# Reading an antibody interface on a putative pterin-4-alpha-carbinolamine dehydratase

A lysine in a surface loop is the most distinctive residue of this site, because both antibody chains gather around it. The target is a putative bacterial pterin-4-alpha-carbinolamine dehydratase, and the site also takes in the strand before the lysine, the helix after it and the C-terminal end.

Target sequence: MATLTQEKCSACNKQSQPANAEEIAELKPQIPEWNLIEVEGEPRLQRTYAFKNFKEALAFTNQIGHLAEAEGHHPALLTEWGKVTVTWWTHTISALHRNDFIMAAKTDEIASSAN

Starting antibody Fv: VH: EVQLVESGGGLVQPGGSLRLSCAASGFTFRYAWMNWVRQAPGKGLEWVGEIENEGADSTTHYAESVKGRFTISRDDSKNSLYLQMNSLKTEDTAVYYCARSQRVLPLDPNYKLKPPPWGQGTTVTVSS VL: DIVMTQTPLSLSVTPGQPASISCKSSQSLVTGNGYNILNWVLQKPGQSPQRLIYEASNRYSGVPDRFSGSGSGTDFTLKISRVEAEDVGVYYCMQDLEYLTFGQGTKLEIK

Predicted structure:
């Protein structure tokens, strides 16, 4: 279960293949609390985390920012009082890629290691 | 598996100094908010202070009873937490524990958090 | 500072009987988004503290369901439906709204 958190994101360009249905069926169970959603016809992985205040929500946001810069793969982050909503997808292919599952798992690791 | 191991305790005279260490493993230490908690012989638990995680710029906070005498620090590259204790008093005699703080509040009421362990503690005795 | 007051401070229970421990805080422990930041911990003889309950009523994984927490605001209760020999130790409530403060502890013994 720590397999994704130990992987590094791969370079991704317009020619990279989206994760197909079989891959998603294999990867999604490793990040069970993430929702597979659709925004404007494009699939995304999304999870909301709760905190006791804005200060701690912002600290979590900053930690994800550090992760994103280190891996070269970036999310949408919505930070509100007491919660952070994190969304992963791969912009260059307008779809999900293995990288998005890797980053979702690493985002979960930030949360679990903070607890 | 998550482990926290304290070390550095011992016998010290009043006015002396000690430095405690807490070695962490089994989780990504730089993400954790860490605490020192102590327990005097026959007494209850008392918070000593905290150090926040990398995302919160490792900011520290202290109980009034130790402010100005104790310093908490961390070395994320060594997965280590420290407590520098100066100007020690007899009332500082205690077992000292390191522990993580819970930051994330689960939204799913059926999901149960794994309990983060406390360390086994290290004993500091301040006596003349 | 938020002061935590536990009652009783000592409790002697026949195995299989229920136990109840009260914890009161000097200020409300409710966040602006509705969470009660109140925990229960157990320190068994000769051991480090271990966590039982978070957010007033949620059991950590591995904690038996005979332990239940309830309450909101300033008044909280830990109940053990049927006390077992392994439940012996000192129970602390702990708030984490503003730093950490602990109750005085409730020593549970089997008779």
């Amino acid at each position: 279960m720590a397999t994704l958190t130990q992987e590094k994101c791969s370079a991704c360009n317009k020619q990279s293949q989206p994760a197909n249905a079989e891959e998603i069926a294999e990867l999604k169970p490793q990040i069970p609390e993430w929702n597979l959603i659709e925004v404007e016809g494009e699939p995304r992985l999304q999870r909301t985390y709760a905190f006791k205040n804005f200060k701690e929500a912002l600290a979590f946001t900053n930690q994800i920012g550090h992760l994103a810069e280190a891996e070269g793969h970036h999310p949408a982050l919505l930070t509100e009082w007491g919660k952070v909503t994190v969304t992963w997808w791969t912009h260059t292919i307008s779809a999900l890629h293995r990288n998005d599952f890797i980053m979702a798992a690493k985002t979960d690791e930030i949360a679990s290691s903070a607890n | 598996e998550v482990q926290l191991v304290e070390s550095g305790g011992g016998l010290v005279q009043p006015g002396g100094s000690l430095r405690l260490s807490c070695a962490a493993s089994g989780f990504t230490f730089r993400y954790a908010w860490m605490n020192w908690v102590r327990q005097a012989p026959g007494k209850g638990l008392e918070w000593v202070g905290e150090i926040e995680n990398e995302g919160a710029d490792s900011t520290t906070h202290y109980a009034e009873s130790v402010k100005g005498r104790f310093t908490i620090s961390r070395d994320d590259s060594k997965n280590s937490l420290y407590l520098q204790m100066n100007s020690l008093k007899t009332e500082d005699t205690a077992v000292y524990y390191c522990a993580r703080s819970q930051r994330v509040l689960p939204l799913d009421p059926n999901y149960k958090l794994k309990p983060p362990p406390w360390g086994q503690g290290t004993t500091v005795t301040v006596s003349s | 500072d938020i002061v935590m007051t536990q009652t009783p401070l000592s409790l002697s229970v026949t195995p299989g009987q229920p136990a109840s421990i009260s914890c009161k805080s000097s200020q409300s422990l409710v966040t602006g988004n509705g969470y009660n930041i109140l925990n229960w911990v157990l320190q068994k003889p000769g051991q480090s503290p271990q966590r039982l309950i978070y957010e007033a009523s949620n059991r950590y994984s591995g904690v038996p369901d005979r332990f239940s927490g309830s309450g909101s605001g300033t008044d909280f209760t830990l109940k053990i439906s049927r006390v077992e020999a392994e439940d012996v130790g000192v129970y602390y409530c702990m708030q984490d709204l503003e730093y950490l403060t602990f109750g005085q502890g409730t020593k549970l013994e089997i008779k």

All structures and binding changes described here are a computer model's predictions, not laboratory observations. Binder residues carry H: or L: for the heavy or light chain, target residues have no prefix, and numbering runs sequentially along each chain. Each mutant is built from and compared with the parent sequence, meaning the best design so far.

## 1. Positions H:55 and L:32

Alanine in place of H:Gly55, with arginine in place of L:Gly32, seems to hurt predicted binding badly. In the parent, the backbone of H:Gly55 in CDR-H2 hydrogen-bonds to Asn62 and Gln63, while L:Gly32 grazes Trp81. The mutant cannot be placed reliably on the target, so contacts do not explain the loss.

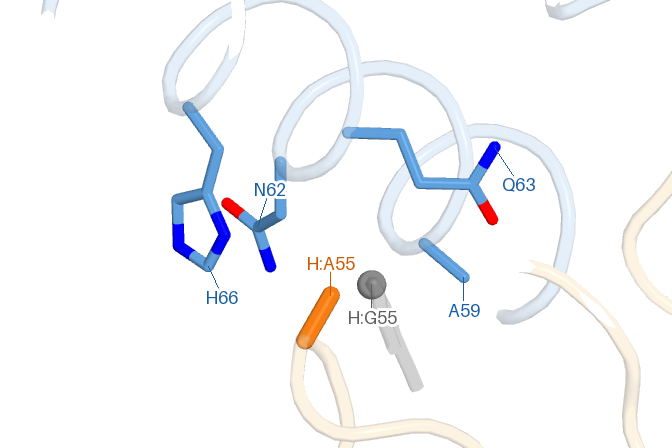
Alanine in place of H:Gly55 near Asn62 and Gln63, with the old residue gray, the new one orange and target residues blue. Each close-up shows one of several predicted models, with close polar atoms joined by dashes; the text goes by what most predictions agree on, which may be fewer bonds.

## 2. Positions H:54, H:111 and L:96

With valine in place of H:Glu54, tryptophan in place of H:Tyr111 and glutamate in place of L:Asp96, the binder is expected to prove far inferior. Valine cannot keep the hydrogen bond to Gln63, and tryptophan only brushes Glu33, where tyrosine packs. L:Glu96 loses the salt bridge to Lys52 despite keeping the charge. Any of these losses may contribute.

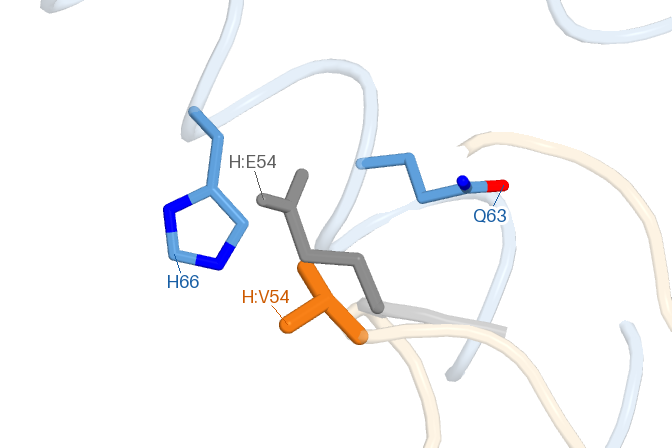
Valine in place of H:Glu54, beside Gln63 and His66.

## 3. Positions H:101, H:105 and H:111

With tyrosine in place of H:Ser101, asparagine in place of H:Leu105 and phenylalanine in place of H:Tyr111, predicted affinity goes down sharply. H:Leu105 in CDR-H3 pairs its backbone with the strand at Ala50 and lies against Ala50, Phe51 and Lys52. Asparagine hardly reaches Ala50. Losing this grip probably outweighs the new hydrogen bonds from H:Tyr101 to Lys52 and Glu56, while H:Phe111 still meets Glu33.

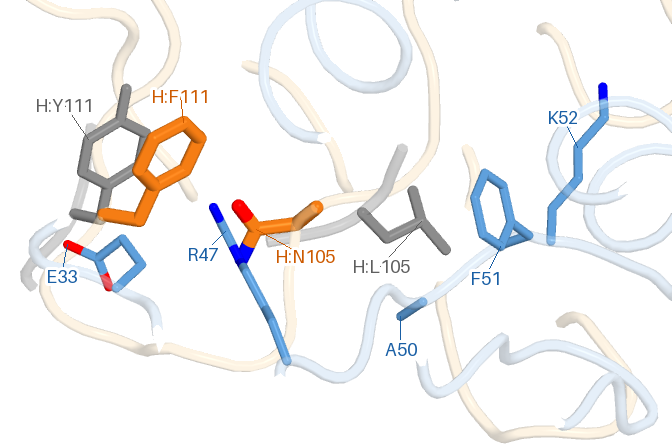
Asparagine in place of H:Leu105 and phenylalanine in place of H:Tyr111, with Glu33, Ala50, Phe51 and Lys52.

## 4. Positions H:52 and H:116

In terms of predicted binding, aspartate in place of H:Glu52 with alanine in place of H:Pro116 is an improvement over the parent sequence. The shorter acid keeps the salt bridge to Lys55, and H:Trp33 now rests against that lysine too. Alanine largely lets go of Asn115, and H:Glu54 loses its bond to Gln63. A closer fit around Lys55 may explain the gain, though neither mutation is tested alone. Both are carried forward.

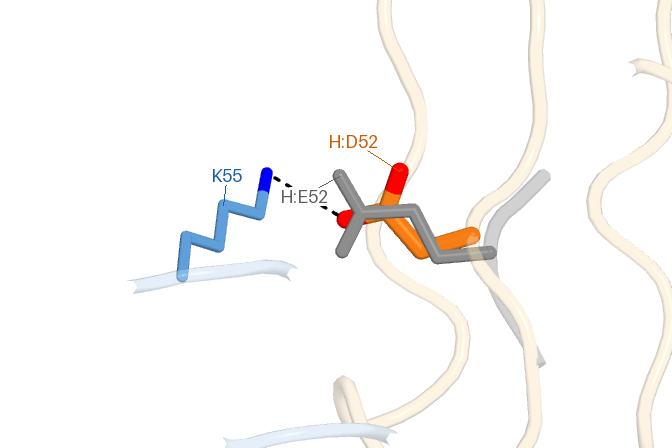
Aspartate in place of H:Glu52, beside Lys55.

## 5. Positions H:31, H:101 and H:107

The computed affinity conferred by lysine in place of H:Tyr31, methionine in place of H:Ser101 and asparagine in place of H:Leu107 trails far behind the parent's. H:Tyr31 lies across Gln63, Ile110 and Ser113, H:Leu107 covers Thr48 and Ala50, and H:Ser101 makes little contact. Lost aromatic and aliphatic packing is a plausible cause, but there is no dependable mutant complex to check.

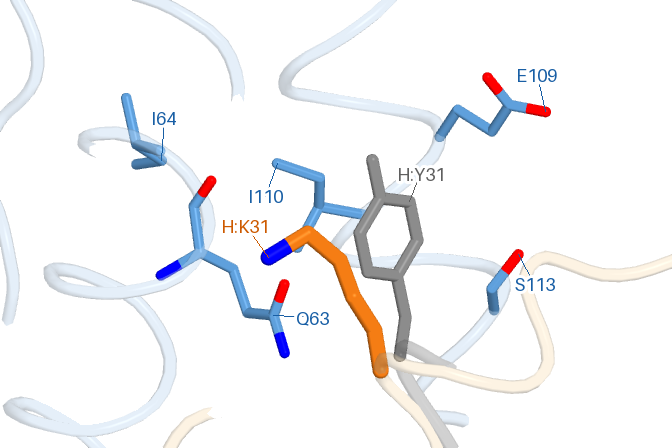
Lysine in place of H:Tyr31, overlaid on the parent's pose near Gln63, Ile110 and Ser113.

## 6. Positions H:116 and L:33

Introducing leucine in place of H:Ala116 and tryptophan in place of L:Asn33 lowers predicted affinity. Leucine restores packing against Asn115. Tryptophan spreads over Trp81, Gly82 and Lys83, trading the asparagine's hydrogen bond to the Phe51 backbone for one to the Trp81 backbone. Meanwhile H:Phe27 and H:Arg100 stop packing against Ser113, so the added bulk may disturb the fit elsewhere.

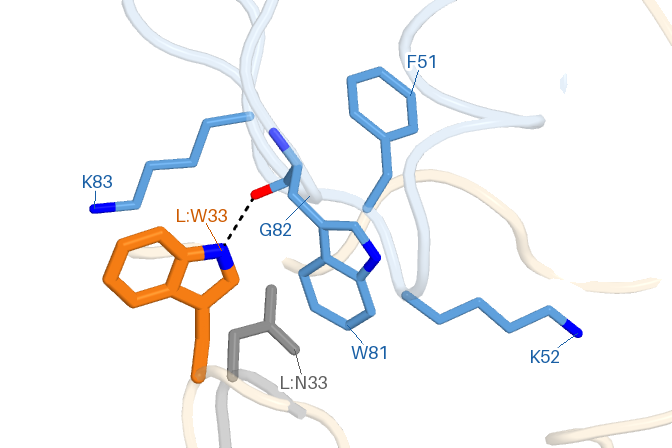
Tryptophan in place of L:Asn33, with Phe51, Trp81, Gly82 and Lys83.

## 7. Positions H:27, H:28 and H:52

Serine in place of H:Phe27, histidine in place of H:Thr28 and threonine in place of H:Asp52 together seem to hurt modelled binding severely. Histidine still hydrogen-bonds to Glu109 and Ser113, but the other new residues make no lasting contact. The likely costs are the ring against Ser113 and the salt bridge to Lys55, which neutral threonine cannot form.

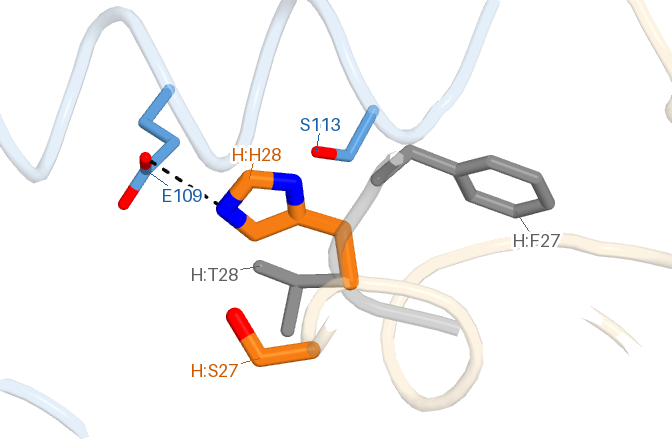
Histidine in place of H:Thr28 and serine in place of H:Phe27, near Glu109 and Ser113.

## 8. Positions H:30, H:52 and H:104

With serine in place of H:Arg30, lysine in place of H:Asp52 and serine in place of H:Val104, the binder is predicted to prove much poorer. No trustworthy complex emerges, so we reason from the parent. H:Arg30 only skims Gln63, whereas H:Val104 sits among Tyr49, Phe51 and Ala111, a nonpolar patch that serine should suit poorly. H:Lys52 would also face a like charge in Lys55.

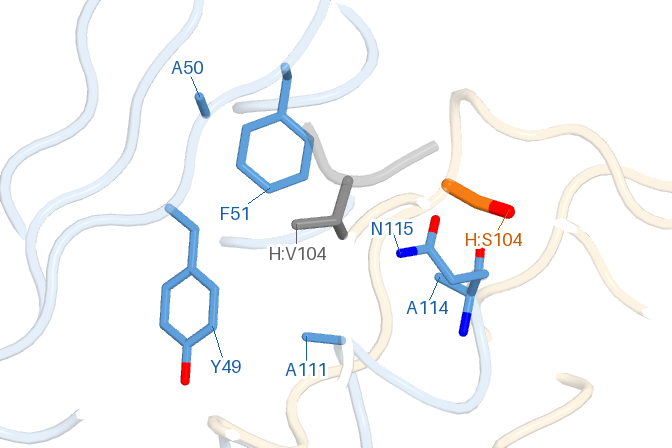
Serine in place of H:Val104, overlaid on the parent's pose among Tyr49, Phe51 and Ala111.

## 9. Positions H:55 and L:97

With threonine in place of H:Gly55 and tryptophan in place of L:Leu97, computed affinity falls steeply. Threonine presses against Asn62 and Gln63 but loses the backbone hydrogen bond to Asn62, and H:Trp33 comes away from Lys55 and Glu56. A branched side chain may crowd this helix. The bulky tryptophan could also be responsible, although it gains a backbone hydrogen bond to Lys52.

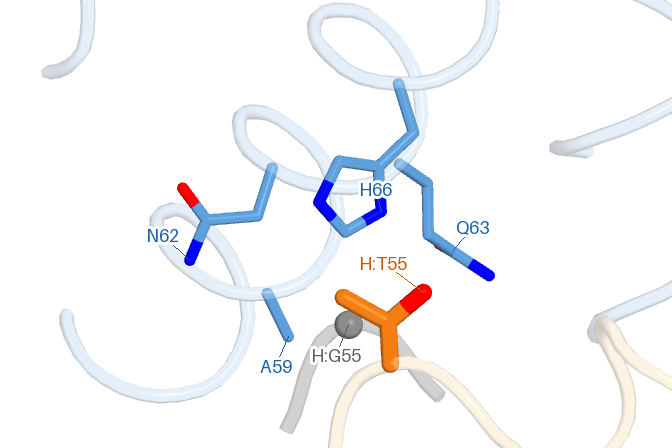
Threonine in place of H:Gly55, beside Ala59, Asn62 and Gln63.

## 10. Positions H:100 and L:35

For predicted binding, histidine in place of H:Arg100 with phenylalanine in place of L:Tyr35 is neither a gain nor a loss. Histidine touches Ala114 instead of Ser113 and Asn115. Phenylalanine covers Ala50 as tyrosine does, suggesting that the hydroxyl is dispensable. The parent sequence stays.

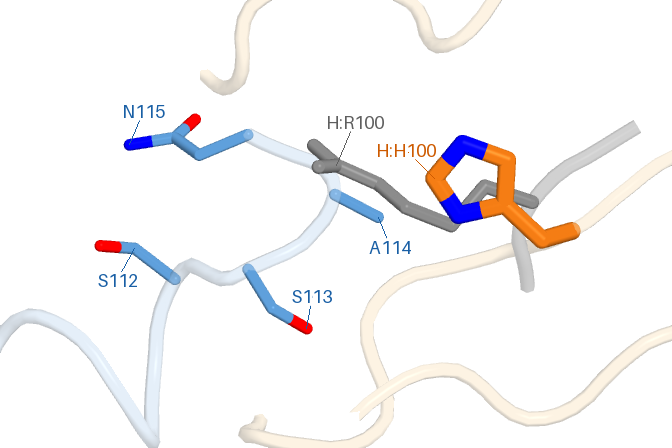
Histidine in place of H:Arg100, near Ser113, Ala114 and Asn115.

## 11. Positions H:33, H:101 and L:31

The affinity predicted for leucine in place of H:Trp33, glutamate in place of H:Ser101 and isoleucine in place of L:Thr31 falls far short of the parent's. The broad indole covers Lys55, Glu56 and Ala59, whereas leucine scarcely reaches Glu56. Glutamate gains a salt bridge to Lys52 and isoleucine adds contact with Trp81, but these apparently cannot make up for the lost helix packing.

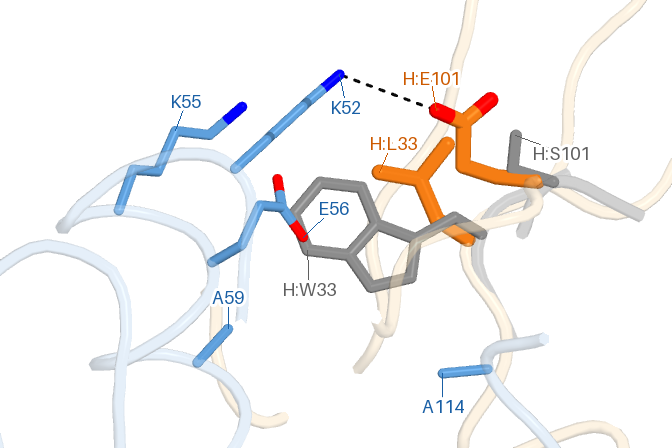
Leucine in place of H:Trp33 and glutamate in place of H:Ser101, with Lys52, Lys55, Glu56 and Ala59.

## 12. Positions H:55, H:102 and H:103

Introducing alanine in place of H:Gly55 and valines in place of H:Gln102 and H:Arg103 keeps predicted affinity about level. Alanine exchanges the bond to Asn62 for packing against Ala59 and Gln63, and H:Val102 loosens contact with Asn115. H:Val103 gives up a salt bridge to Glu56, but meets Phe51 and removes a positive charge near Lys52, perhaps an even trade. Since alanine is tolerated here, suspicion in mutant 1 shifts toward L:Arg32. The parent sequence is retained.

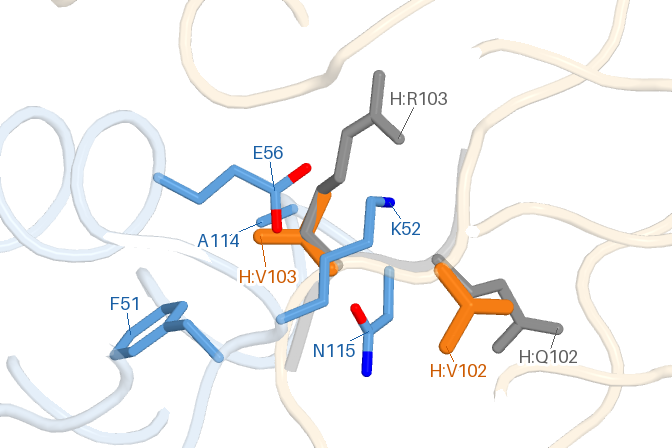
Valines in place of H:Arg103 and H:Gln102, with Phe51, Lys52, Glu56 and Asn115.

## 13. Positions H:32, H:56 and L:96

Glutamate in place of H:Ala32, glutamine in place of H:Ala56 and valine in place of L:Asp96 seem to hurt predicted binding greatly. H:Ala32 lies just within reach of Ser113 and Ala114, and H:Ala56 of Lys55 and Ala59, so longer side chains may not fit. Valine also removes a polar partner from Lys52. The mutant's placement is too uncertain to test either idea.

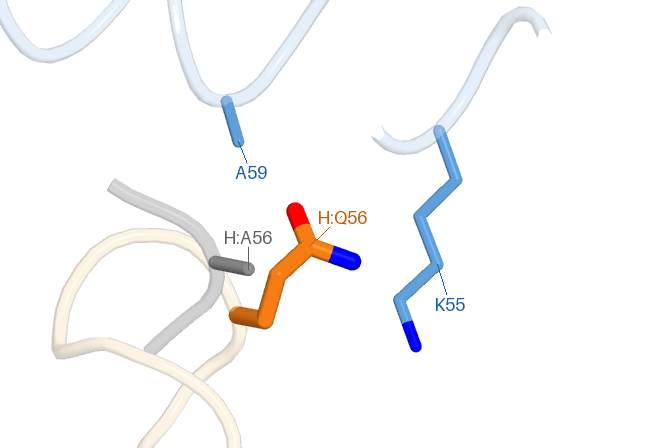
Glutamine in place of H:Ala56, overlaid on the parent's pose near Lys55 and Ala59.

## 14. Positions H:52, H:55 and L:33

With isoleucine in place of H:Asp52, tyrosine in place of H:Gly55 and glutamine in place of L:Asn33, the binder is expected to prove far weaker. Isoleucine cannot form the salt bridge to Lys55, tyrosine may crowd Asn62, and the longer amide may miss the Phe51 backbone. These remain inferences, as no convincing bound arrangement is found.

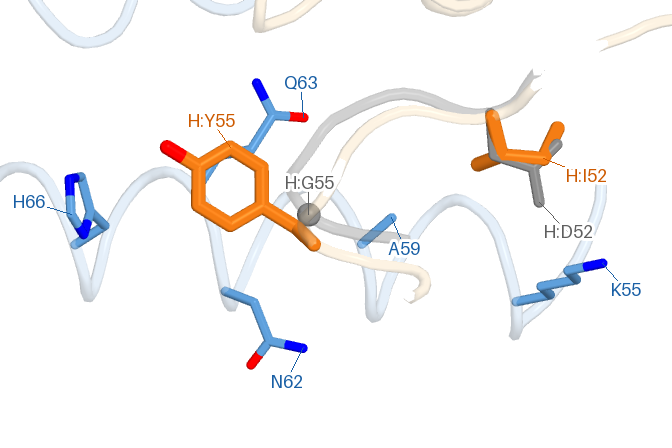
Tyrosine in place of H:Gly55 and isoleucine in place of H:Asp52, with Lys55, Asn62 and Gln63.

## 15. Positions H:100, L:35 and L:96

With lysine in place of H:Arg100, tryptophan in place of L:Tyr35 and asparagine in place of L:Asp96, predicted affinity goes up. Lysine hydrogen-bonds to the backbone of Ser113 rather than Asn115, and tryptophan keeps a ring on Ala50. L:Asn96 retains its backbone hydrogen bond to Lys52 without the salt bridge, so that charge appears unnecessary. Elsewhere, H:Tyr31 regains Glu109 and H:Glu54 bonds to Gln63 again. The credit cannot be divided, and all three mutations enter the parent sequence.

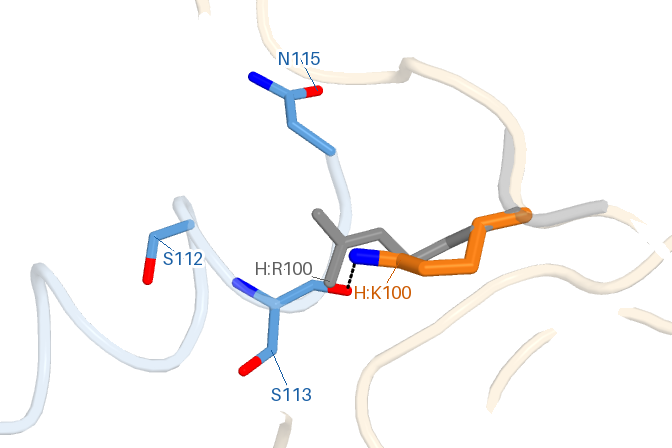
Lysine in place of H:Arg100, beside Ser112, Ser113 and Asn115.

## 16. Positions H:101, H:103 and L:35

In terms of modelled binding, isoleucine in place of H:Ser101, valine in place of H:Arg103 and phenylalanine in place of L:Trp35 improve on the parent. Valine again loses the Glu56 salt bridge but meets Phe51, keeps the backbone bond to Asn115 and removes the like charge near Lys52. Isoleucine makes only glancing contacts, phenylalanine stays on Ala50, and L:Asn33 recovers its bond to Phe51. A less polar CDR-H3 may suit this patch, but the same valine appears in the neutral mutant 12, so the gain belongs to the combination. All three are carried forward.

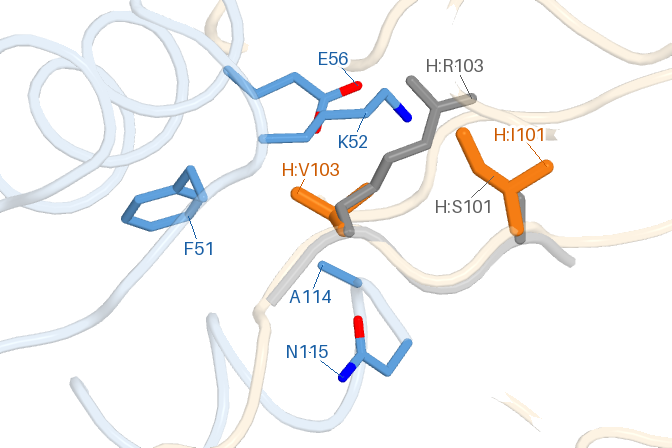
Valine in place of H:Arg103 and isoleucine in place of H:Ser101, with Phe51, Lys52, Glu56 and Asn115.

## 17. Positions H:28, H:105 and L:35

The predicted affinity conferred by leucine in place of H:Thr28, serine in place of H:Leu105 and leucine in place of L:Phe35 trails the parent's by a wide margin. H:Leu28 loses the hydrogen bond to Glu109, and L:Leu35 slips off Ala50. Serine keeps the backbone pairing with Ala50 but no longer covers Phe51 and Lys52, suggesting that the pairing needs side-chain packing around it.

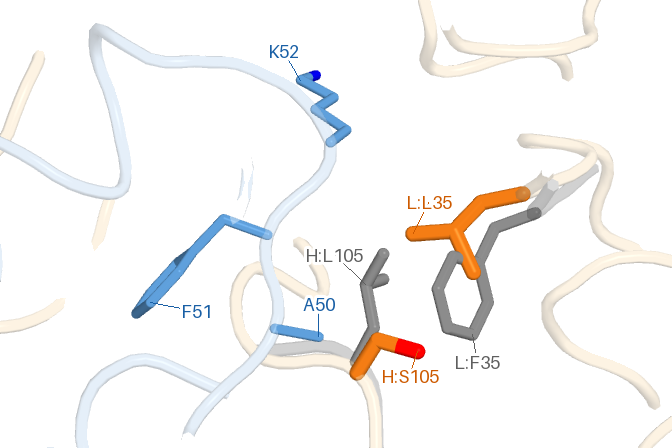
Serine in place of H:Leu105 and leucine in place of L:Phe35, with Ala50, Phe51 and Lys52.

## What this target wants from a binder

Mutant 16 is the best design overall, with predicted binding far better than the start. It differs from the start by H:Asp52, H:Lys100, H:Ile101, H:Val103, H:Ala116, L:Phe35 and L:Asn96.

Final sequence: VH: EVQLVESGGGLVQPGGSLRLSCAASGFTFRYAWMNWVRQAPGKGLEWVGEIDNEGADSTTHYAESVKGRFTISRDDSKNSLYLQMNSLKTEDTAVYYCAKIQVVLPLDPNYKLKPAPWGQGTTVTVSS VL: DIVMTQTPLSLSVTPGQPASISCKSSQSLVTGNGFNILNWVLQKPGQSPQRLIYEASNRYSGVPDRFSGSGSGTDFTLKISRVEAEDVGVYYCMQNLEYLTFGQGTKLEIK

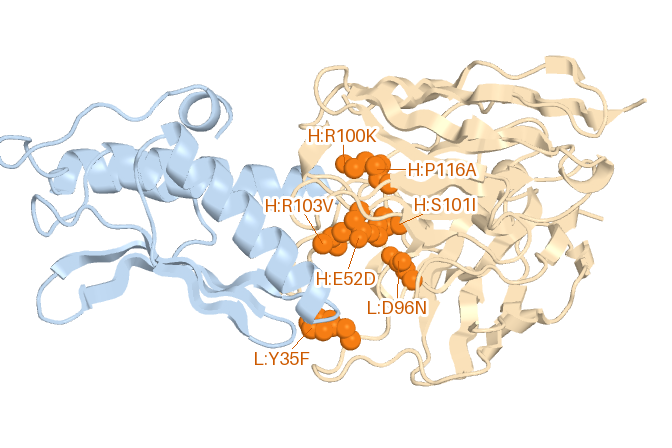
The whole final complex, with the target pale blue, the binder pale orange and side chains that differ from the start as orange spheres.

Because every mutant combines mutations, preferences at single positions are inferences. Along the strand and the Phe51 loop, the predictions favor nonpolar side chains at H:Val103, H:Val104, H:Leu105 and H:Leu107, with an aromatic ring at L:35 over Ala50. Lys52 seems content with packing and a hydrogen bond from the backbone of L:Asn96, whereas Lys55 appears to want an acid at H:52.

On the helices, the predictions favor the broad rings of H:Tyr31 and H:Trp33, a hydrogen-bonding side chain at H:28 for Glu109, and glycine, or at most alanine, at H:55. They argue against small polar residues at H:104 and H:105, a neutral or positive residue at H:52, bulk at H:55, and loss of the aromatic rings at H:31, H:33 and L:35.